# Fitting a helical minibinder to a UPF0339 protein

The surface covered by this binder is mostly exposed β-strand, edged with loops, on the UPF0339 protein from Neptunitalea chrysea. It mixes aromatic and aliphatic side chains with polar and charged ones, and the 64-residue minibinder lays two helices across it.

Target sequence: MNLVSLREKHLIMFKIDKTIDRVYFTLNAEHGKILLTSIPFTNEEDALLASNSCSEIIKKKSGIERKTSSNGKFHFIVKNTDGTILAQSEEYTSEAGMQNNIEAIRKLASK

Starting binder sequence: MSDEEFERFLNDLEDKAANWVQMLPPDAPDEVALAFGRHIGRQYGMSEEEAELFARVVLRKLRQ

Folding the sequences together gives this model.
């Protein structure tokens, strides 16, 4: 495995975030910025399985829904095949910025 | 904090809560909605008190 491949593997990381009340997965950029936050789960195993599913859904054309927020900003959601929401992105100030992040996430997930 | 600053803070909370409430089923128990709201508030870097306020706004929007 070359150095470029190792660095790319460190660019996107799903993280399990356990609180006293609930468990979440997040998708974090290399610097710790949270790109996606999941729906709440009751246990870590379900959150982990769902994070793997989230990765697979991100690869598909129909898995991401782009939305305009109530304040005119932008976000996207990741949906299960049954239409239920799995995760929601941070807000973006421009549609172009949102699209660039979606494309970057998809490229990394497709490796 | 001035009255104007506080109003801007509340408006920001309202906008954020409106964007996140869709993550919850409409019949989610109050405790689930509050826990979710606190979690998101903490991600925004809110204090414990601010995150609790944010969670209450999320629950209110869920219930209409």
């Amino acid at each position: 495995m070359n150095l470029v491949s190792l660095r790319e593997k460190h660019l996107i990381m799903f993280k399990i975030d356990k609180t006293i009340d609930r468990v979440y997965f997040t998708l974090n950029a290399e610097h710790g910025k949270i790109l996606l936050t999941s729906i709440p789960f009751t246990n870590e195993e379900d959150a982990l399985l769902a994070s793997n599913s989230c990765s697979e859904i991100i690869k598909k054309k129909s898995g991401i829904e782009r939305k305009t927020s109530s304040n005119g900003k932008f976000h996207f959601i990741v949906k299960n095949t049954d239409g239920t929401i799995l995760a929601q992105s941070e807000e973006y100030t421009s549609e172009a910025g949102m699209q660039n992040n979606i494309e970057a996430i998809r490229k990394l997930a497709s490796k | 904090m001035s009255d104007e600053e506080f109003e801007r803070f509340l408006n920001d909370l309202e906008d954020k809560a409106a964007n996140w409430v869709q993550m919850l089923p409409p019949d989610a128990p109050d405790e689930v909605a509050l826990a979710f709201g606190r979690h998101i508030g903490r991600q925004y870097g809110m204090s414990e008190e601010e995150a609790e306020l944010f969670a209450r706004v999320v629950l209110r929007k869920l219930r209409q």

The binder's first helix, with N19, W20, Q22 and M23, gathers around target Q88. Its second helix brings F36 and H39 against target Y24, and Q43 against target T37. All structures and binding effects here are computed rather than measured, and may be mistaken. Each candidate carries replacements in the binder and is compared with the template, the best design up to that point.

## Candidate 1

The sequence containing N19→L and R38→Y is predicted to bind more loosely. Binder N19 hydrogen-bonds to target E91 and the backbone of S70. Leucine cannot, and instead packs against target H75, Q88 and E91. Tyrosine at 38 gives up the salt bridge to target D21 without finding a steady partner. Either polar loss could matter, and the starting design remains the template.

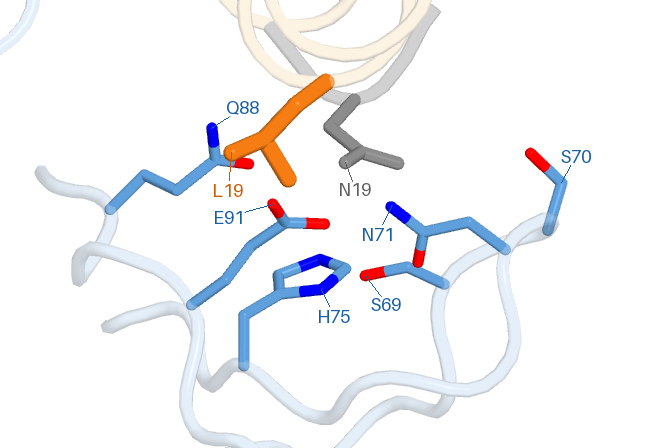
N19→L near target S70, H75, Q88 and E91, with the old side chain gray, the new one orange and target residues blue. These views use one predicted model apiece and draw its polar contacts as dashes; the text follows the consensus of the predictions, so the two can differ.

## Candidate 2

The computed effect of M23→Y, V32→I and Q43→D on binding is strongly negative, and no reliable complex emerges. In the template, binder M23 lies against target S38, I39, A87 and Q88, where a rigid ring may fit poorly. Aspartate may also be too short to keep binder Q43's hydrogen bond to target T37. Binder V32 only grazes the target.

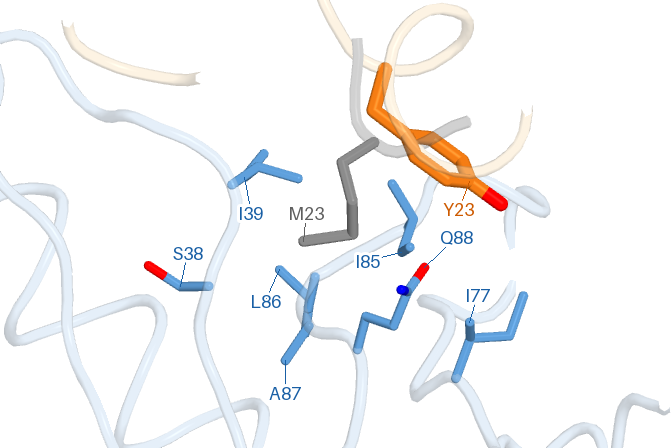
M23→Y beside target S38, I39, A87 and Q88.

## Candidate 3

If F36→L and I40→Q are made, the binder is expected to bind much worse. Its placement becomes uncertain, so we can reason only from the old contacts. Binder F36 rests on target Y24 and P40, and I40 just reaches target T37. Removing a ring while making its neighbour polar plausibly weakens this hydrophobic patch.

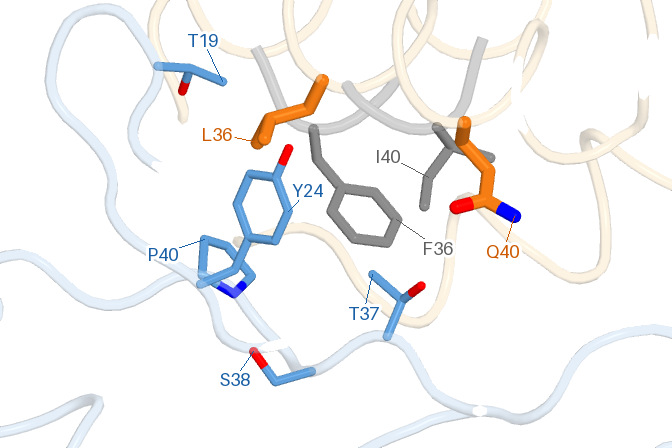
F36→L and I40→Q near target Y24, T37 and P40.

## Candidate 4

With M23→H, F36→L and I40→Q, the modelled binder appears to bind far less tightly, again without a dependable docking. The previous pair is now joined by a polar ring where binder M23 meets target I39 and A87. Since the pair already fares badly, we learn little about histidine itself.

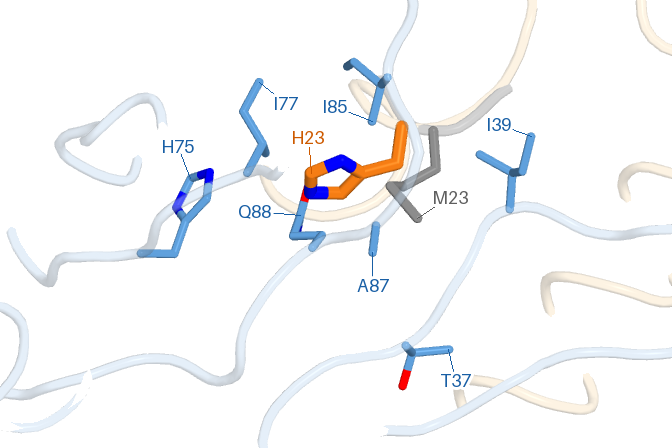
M23→H, laid onto the earlier design's pose, near target I39, A87 and Q88.

## Candidate 5

In predicted binding, the D15→W, M23→F and V32→L variant is severely impaired. All three side chains grow, including binder D15 against target N71, and the binder has no well-defined position. Every ring tried at binder position 23 accompanies a large loss. That suggests limited room beside target I39 and Q88, although other replacements are always present.

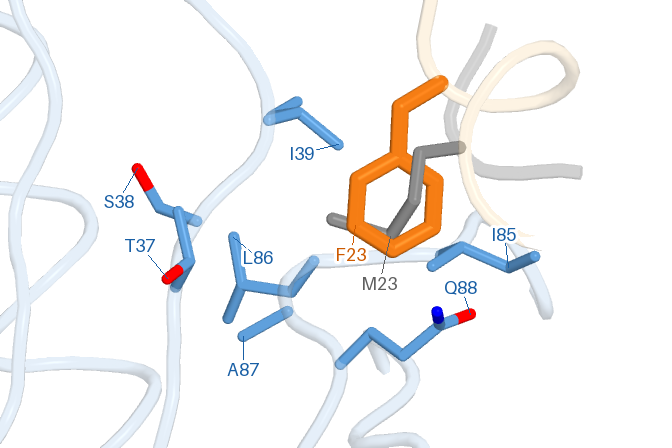
M23→F among target S38, I39, A87 and Q88.

## Candidate 6

The sequence containing Q22→M and R38→W is predicted to bind about as tightly as the template. Methionine loses binder Q22's hydrogen bonds to target H75 and Q88, and only brushes target K67 and I85. Tryptophan trades the salt bridge with target D21 for packing on target I20, while binder K16 gains a salt bridge to target E91. Gains and losses may cancel, and the template is kept.

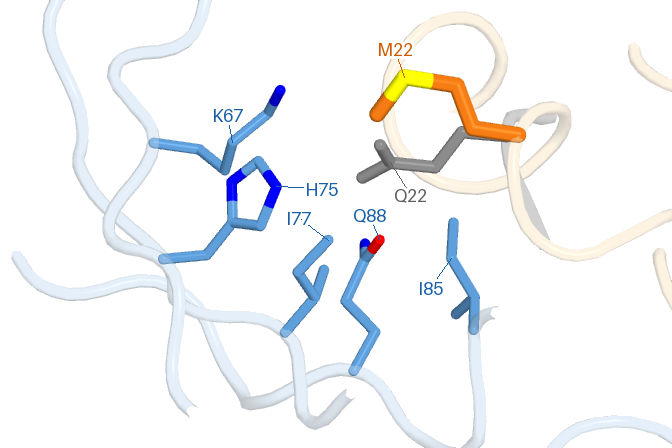
Q22→M near target K67, H75, I85 and Q88.

## Candidate 7

The modelled effect of N19→R, W20→F and Q22→M on binding is strongly negative. Arginine looks well placed, with a salt bridge to target E91 and hydrogen bonds to target Q88 and the S89 backbone. However, phenylalanine loses binder W20's contact with target T37, and methionine again drops binder Q22's hydrogen bonds. As Q22→M is tolerated in candidate 6, suspicion falls more on the other two.

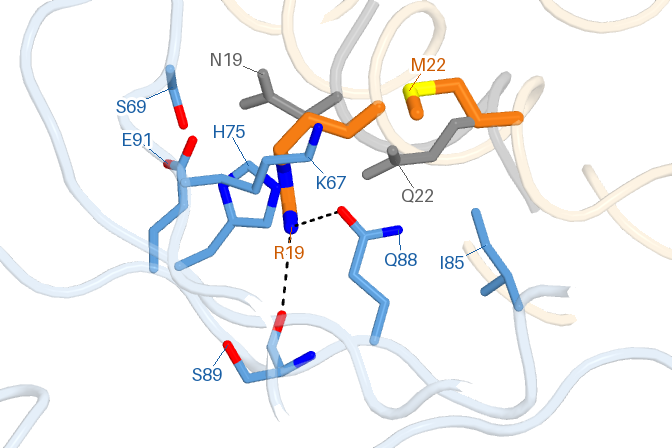
N19→R and Q22→M near target H75, I85, Q88, S89 and E91.

## Candidate 8

If N19→R, Q22→A and L24→M are made, the binder is expected to bind much worse, and it settles in no convincing position. Alanine removes binder Q22's reach to target H75, I85 and Q88, whereas binder L24 has only a glancing contact with target P40 to lose. Arginine at 19 recurs in a large loss, but is never tested alone.

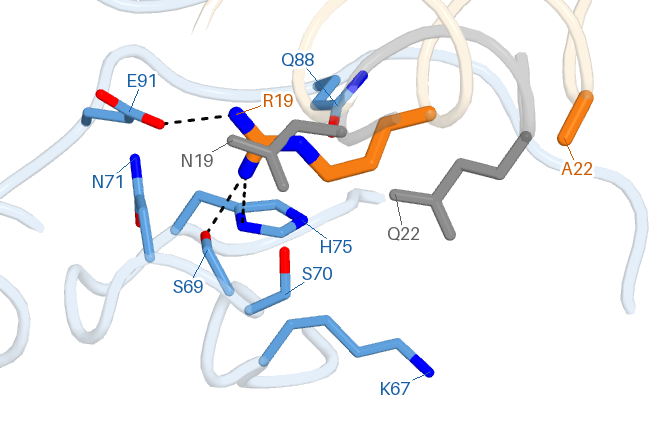
N19→R and Q22→A near target S69, S70, H75, Q88 and E91.

## Candidate 9

With M23→L alone, the binder appears to bind less tightly in the prediction. Leucine keeps target I39 and Q88 and adds I85, but loses S38 and A87. Elsewhere, binder Q22 loses its hydrogen bond to target H75 and binder R38 its salt bridge to target D21, despite gains such as binder K16 pairing with target E91. In this template, the branched side chain may shift how both helices sit.

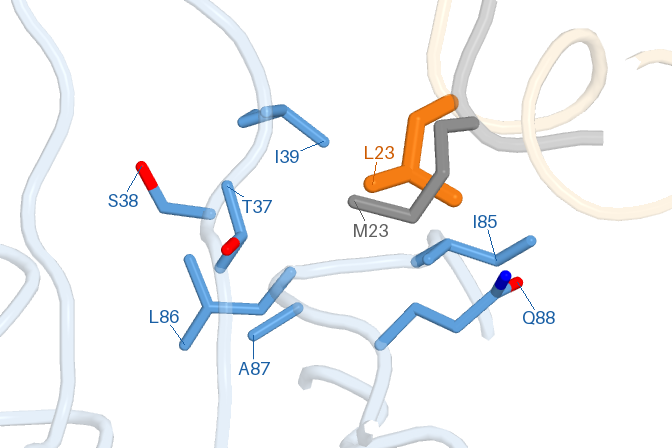
M23→L among target S38, I39, I85, A87 and Q88.

## Candidate 10

In computed binding, the N19→M, R38→N and R42→K variant is improved, and it becomes the template. Methionine exchanges asparagine's side-chain hydrogen bonds for packing on target H75, Q88 and E91, keeping the backbone hydrogen bond to Q88. Binder K16 gains a salt bridge to target E91. Neither N38 nor K42 of the binder holds a steady contact, so the salt bridge to target D21 seems dispensable.

Leucine at 19 touches the same residues in candidate 1. Methionine's flexibility may help, but the accompanying replacements differ too, and the contacts alone do not explain the contrast.

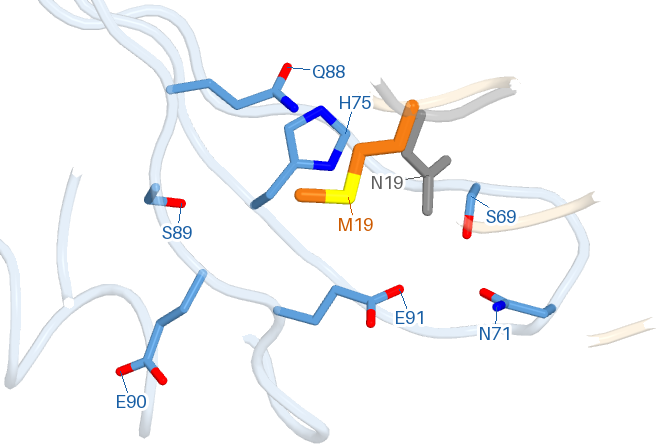
N19→M near target S69, H75, Q88 and E91.

## Candidate 11

The sequence containing F36→N and I40→K is predicted to bind far more loosely, with no trustworthy arrangement on the target. An amide and a charge replace the hydrophobic side chains facing target Y24 and T37. As in candidate 3, this patch seems to need nonpolar cover, though the two positions cannot be separated.

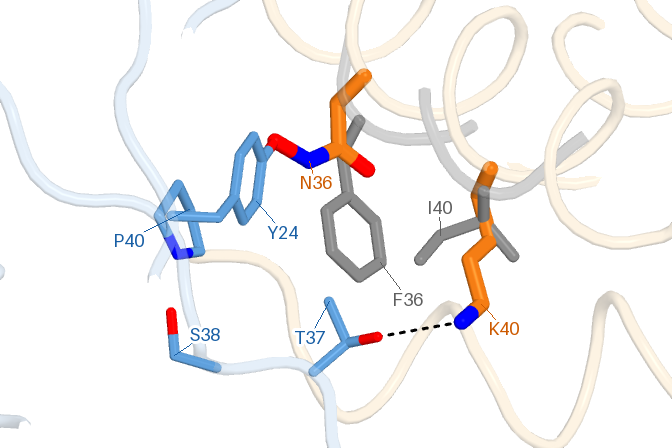
F36→N and I40→K near target Y24, T37 and P40.

## Candidate 12

The computed effect of K16→R, M19→W and V32→E on binding is strongly negative. Arginine preserves the salt bridge to target E91, and glutamate adds one to target R22. Tryptophan reaches toward target K67 and I77 and hydrogen-bonds to H75, but loses both the packing on E91 and the backbone hydrogen bond to Q88. Its bulk is the likeliest problem, perhaps displacing the first helix.

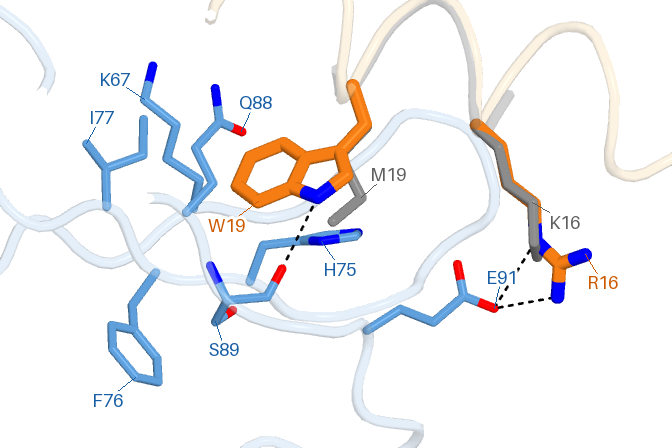
M19→W and K16→R near target K67, H75, I77, Q88 and E91.

## Candidate 13

If M19→L, Q22→V and A35→V are made, the binder is expected to bind much worse, and its location is unresolved. Valine cannot reproduce binder Q22's hydrogen bond to target Q88, and it adds bulk where binder A35 skims target D21 and Y24. Valine is also a poor helix former. Any of these effects, or leucine at 19, could contribute.

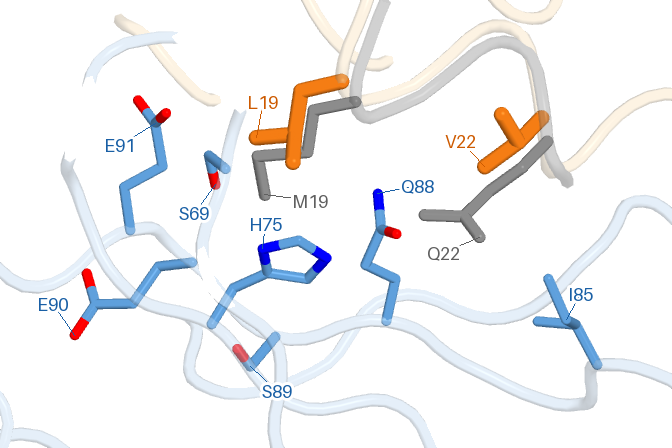
M19→L and Q22→V near target H75, I85, Q88 and E91.

## Candidate 14

With V32→E and H39→F, the modelled binder appears to bind more tightly, and both replacements enter the template. Where valine scarcely reaches target R22, glutamate packs against it and forms a salt bridge. Phenylalanine keeps histidine's contacts with target T19 and Y24 and extends to D17. Binder Y44 also gains a hydrogen bond to target E91, although binder F36 leaves target P40.

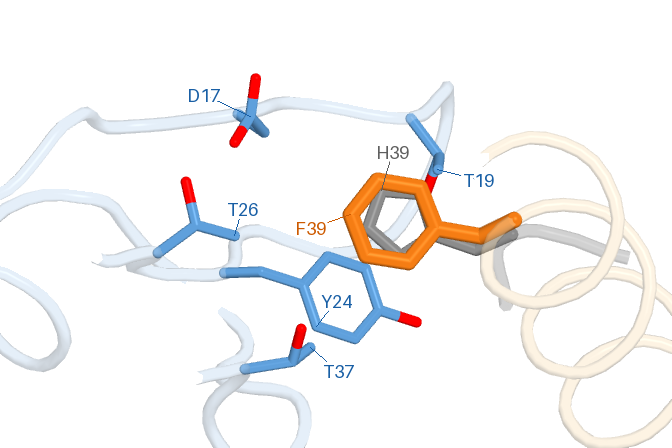
H39→F against target D17, T19 and Y24.

## Candidate 15

In predicted binding, the F39→H variant is impaired. Histidine still touches target T19 and Y24 but loses D17. Binder E32's packing on target R22 and binder Y44's hydrogen bond to target E91 also disappear. This reversal isolates position 39 and supports keeping phenylalanine, whose larger, nonpolar ring probably covers the strand surface better.

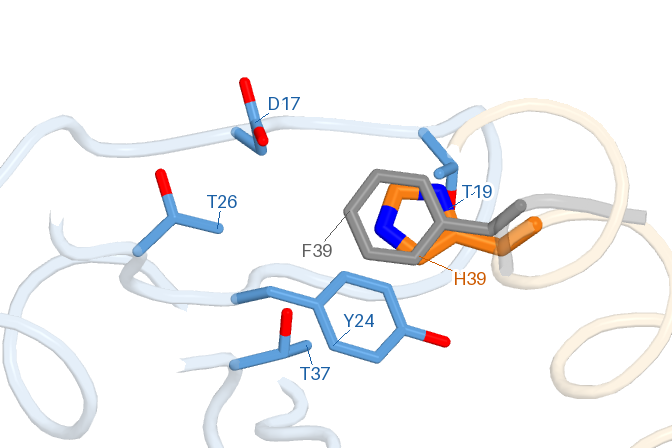
F39→H near target D17, T19 and Y24.

## Candidate 16

The sequence containing M23→L is predicted to bind more tightly and becomes the template. Leucine contacts target I39, I85 and Q88 and gives up S38 and A87, just as in candidate 9. This time binder W20 gains target S89, binder P25 meets target P40, and binder E32 trades its salt bridge with target R22 for a hydrogen bond to target T19.

The same replacement thus has opposite effects in different backgrounds. One possible reason is that the bonds to target H75 and D21 lost in candidate 9 are already absent here, making a small shift less costly.

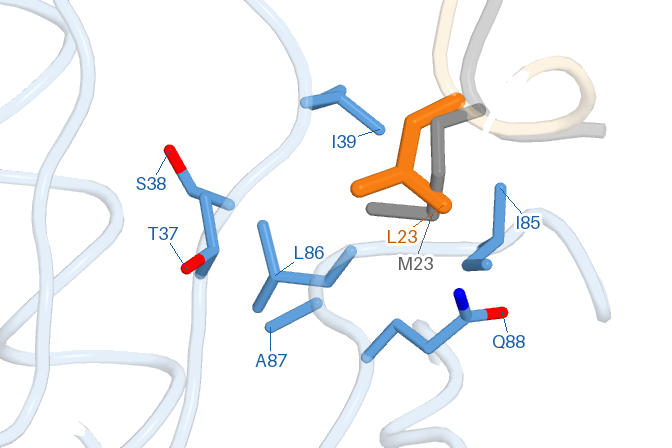
M23→L beside target I39, I85, A87 and Q88.

## Candidate 17

The modelled effect of E32→K on binding is strongly negative. Glutamate sits close to the like charge of target D21, and lysine turns that into a salt bridge. But lysine loses the hydrogen bonds to target T19 and the backbone of I20 and D21, and brings positive charge beside target R22. Accepting hydrogen bonds from this loop seems to matter more than pairing with its aspartate, so glutamate stays.

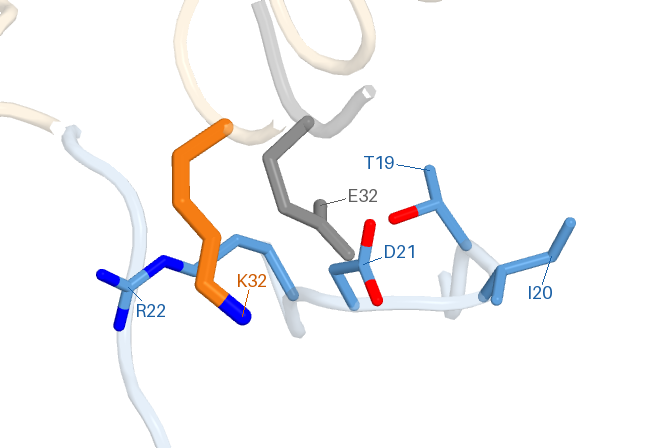
E32→K at the target loop of T19, I20, D21 and R22.

## Candidate 18

If I40→Y is made, the binder is expected to bind much worse. Isoleucine packs only on target T37, whereas tyrosine also reaches Y24, T26 and I34 and hydrogen-bonds to D17. Meanwhile, binder W20 loses target Q88 and S89, and binder E32 loses its packing on target I20. The large ring may act as a wedge, gaining local contacts at the expense of the overall fit.

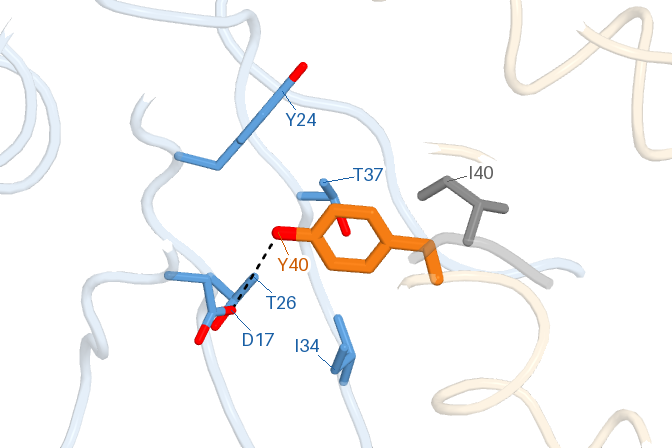
I40→Y among target D17, Y24, T26, I34 and T37.

## What the target wants from a binder

The best design is candidate 16, which carries N19→M, M23→L, V32→E, R38→N, H39→F and R42→K. It is predicted to bind far better than the starting design, with a confidently modelled interface.

Final binder sequence: MSDEEFERFLNDLEDKAAMWVQLLPPDAPDEEALAFGNFIGKQYGMSEEEAELFARVVLRKLRQ

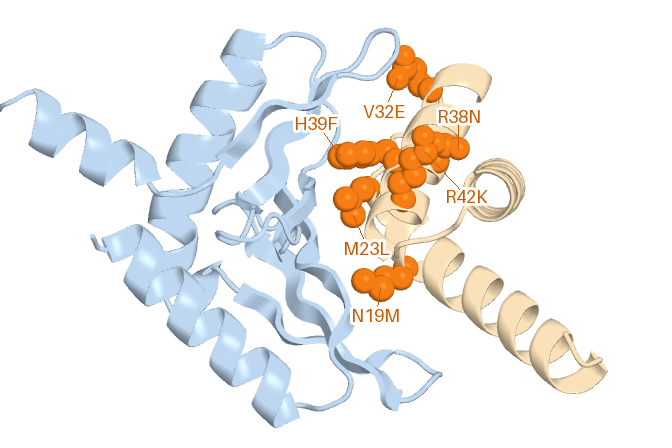
The final complex, with the target pale blue, the binder pale orange and side chains that differ from the start as orange spheres.

On the first helix, the predictions favor nonpolar side chains around target Q88: flexible methionine at binder position 19, tryptophan at 20 and an aliphatic residue at 23. Leucine is preferred at 23 only in the later background. Binder K16 on this helix and Y44 on the second supply polar partners for target E91.

On the second helix, they favor glutamate at binder position 32, hydrogen-bonding to the target's T19–D21 loop, and phenylalanine at 39, finally resting on target D17 and T26. The binder retains F36 on target Y24, a compact I40 on target T37, and Q43 hydrogen-bonded to that threonine. Binder positions 38 and 42 need no steady target contact.

The clearest things to avoid are lysine at binder position 32, tyrosine at 40 and histidine in place of F39. Rings at 23, arginine or tryptophan at 19, and losing the hydrophobic pair at 36 and 40 also look unfavorable, though only combinations test them. Throughout, an added contact or salt bridge is no guarantee of better predicted binding, and has to be weighed against what the rest of the interface gives up.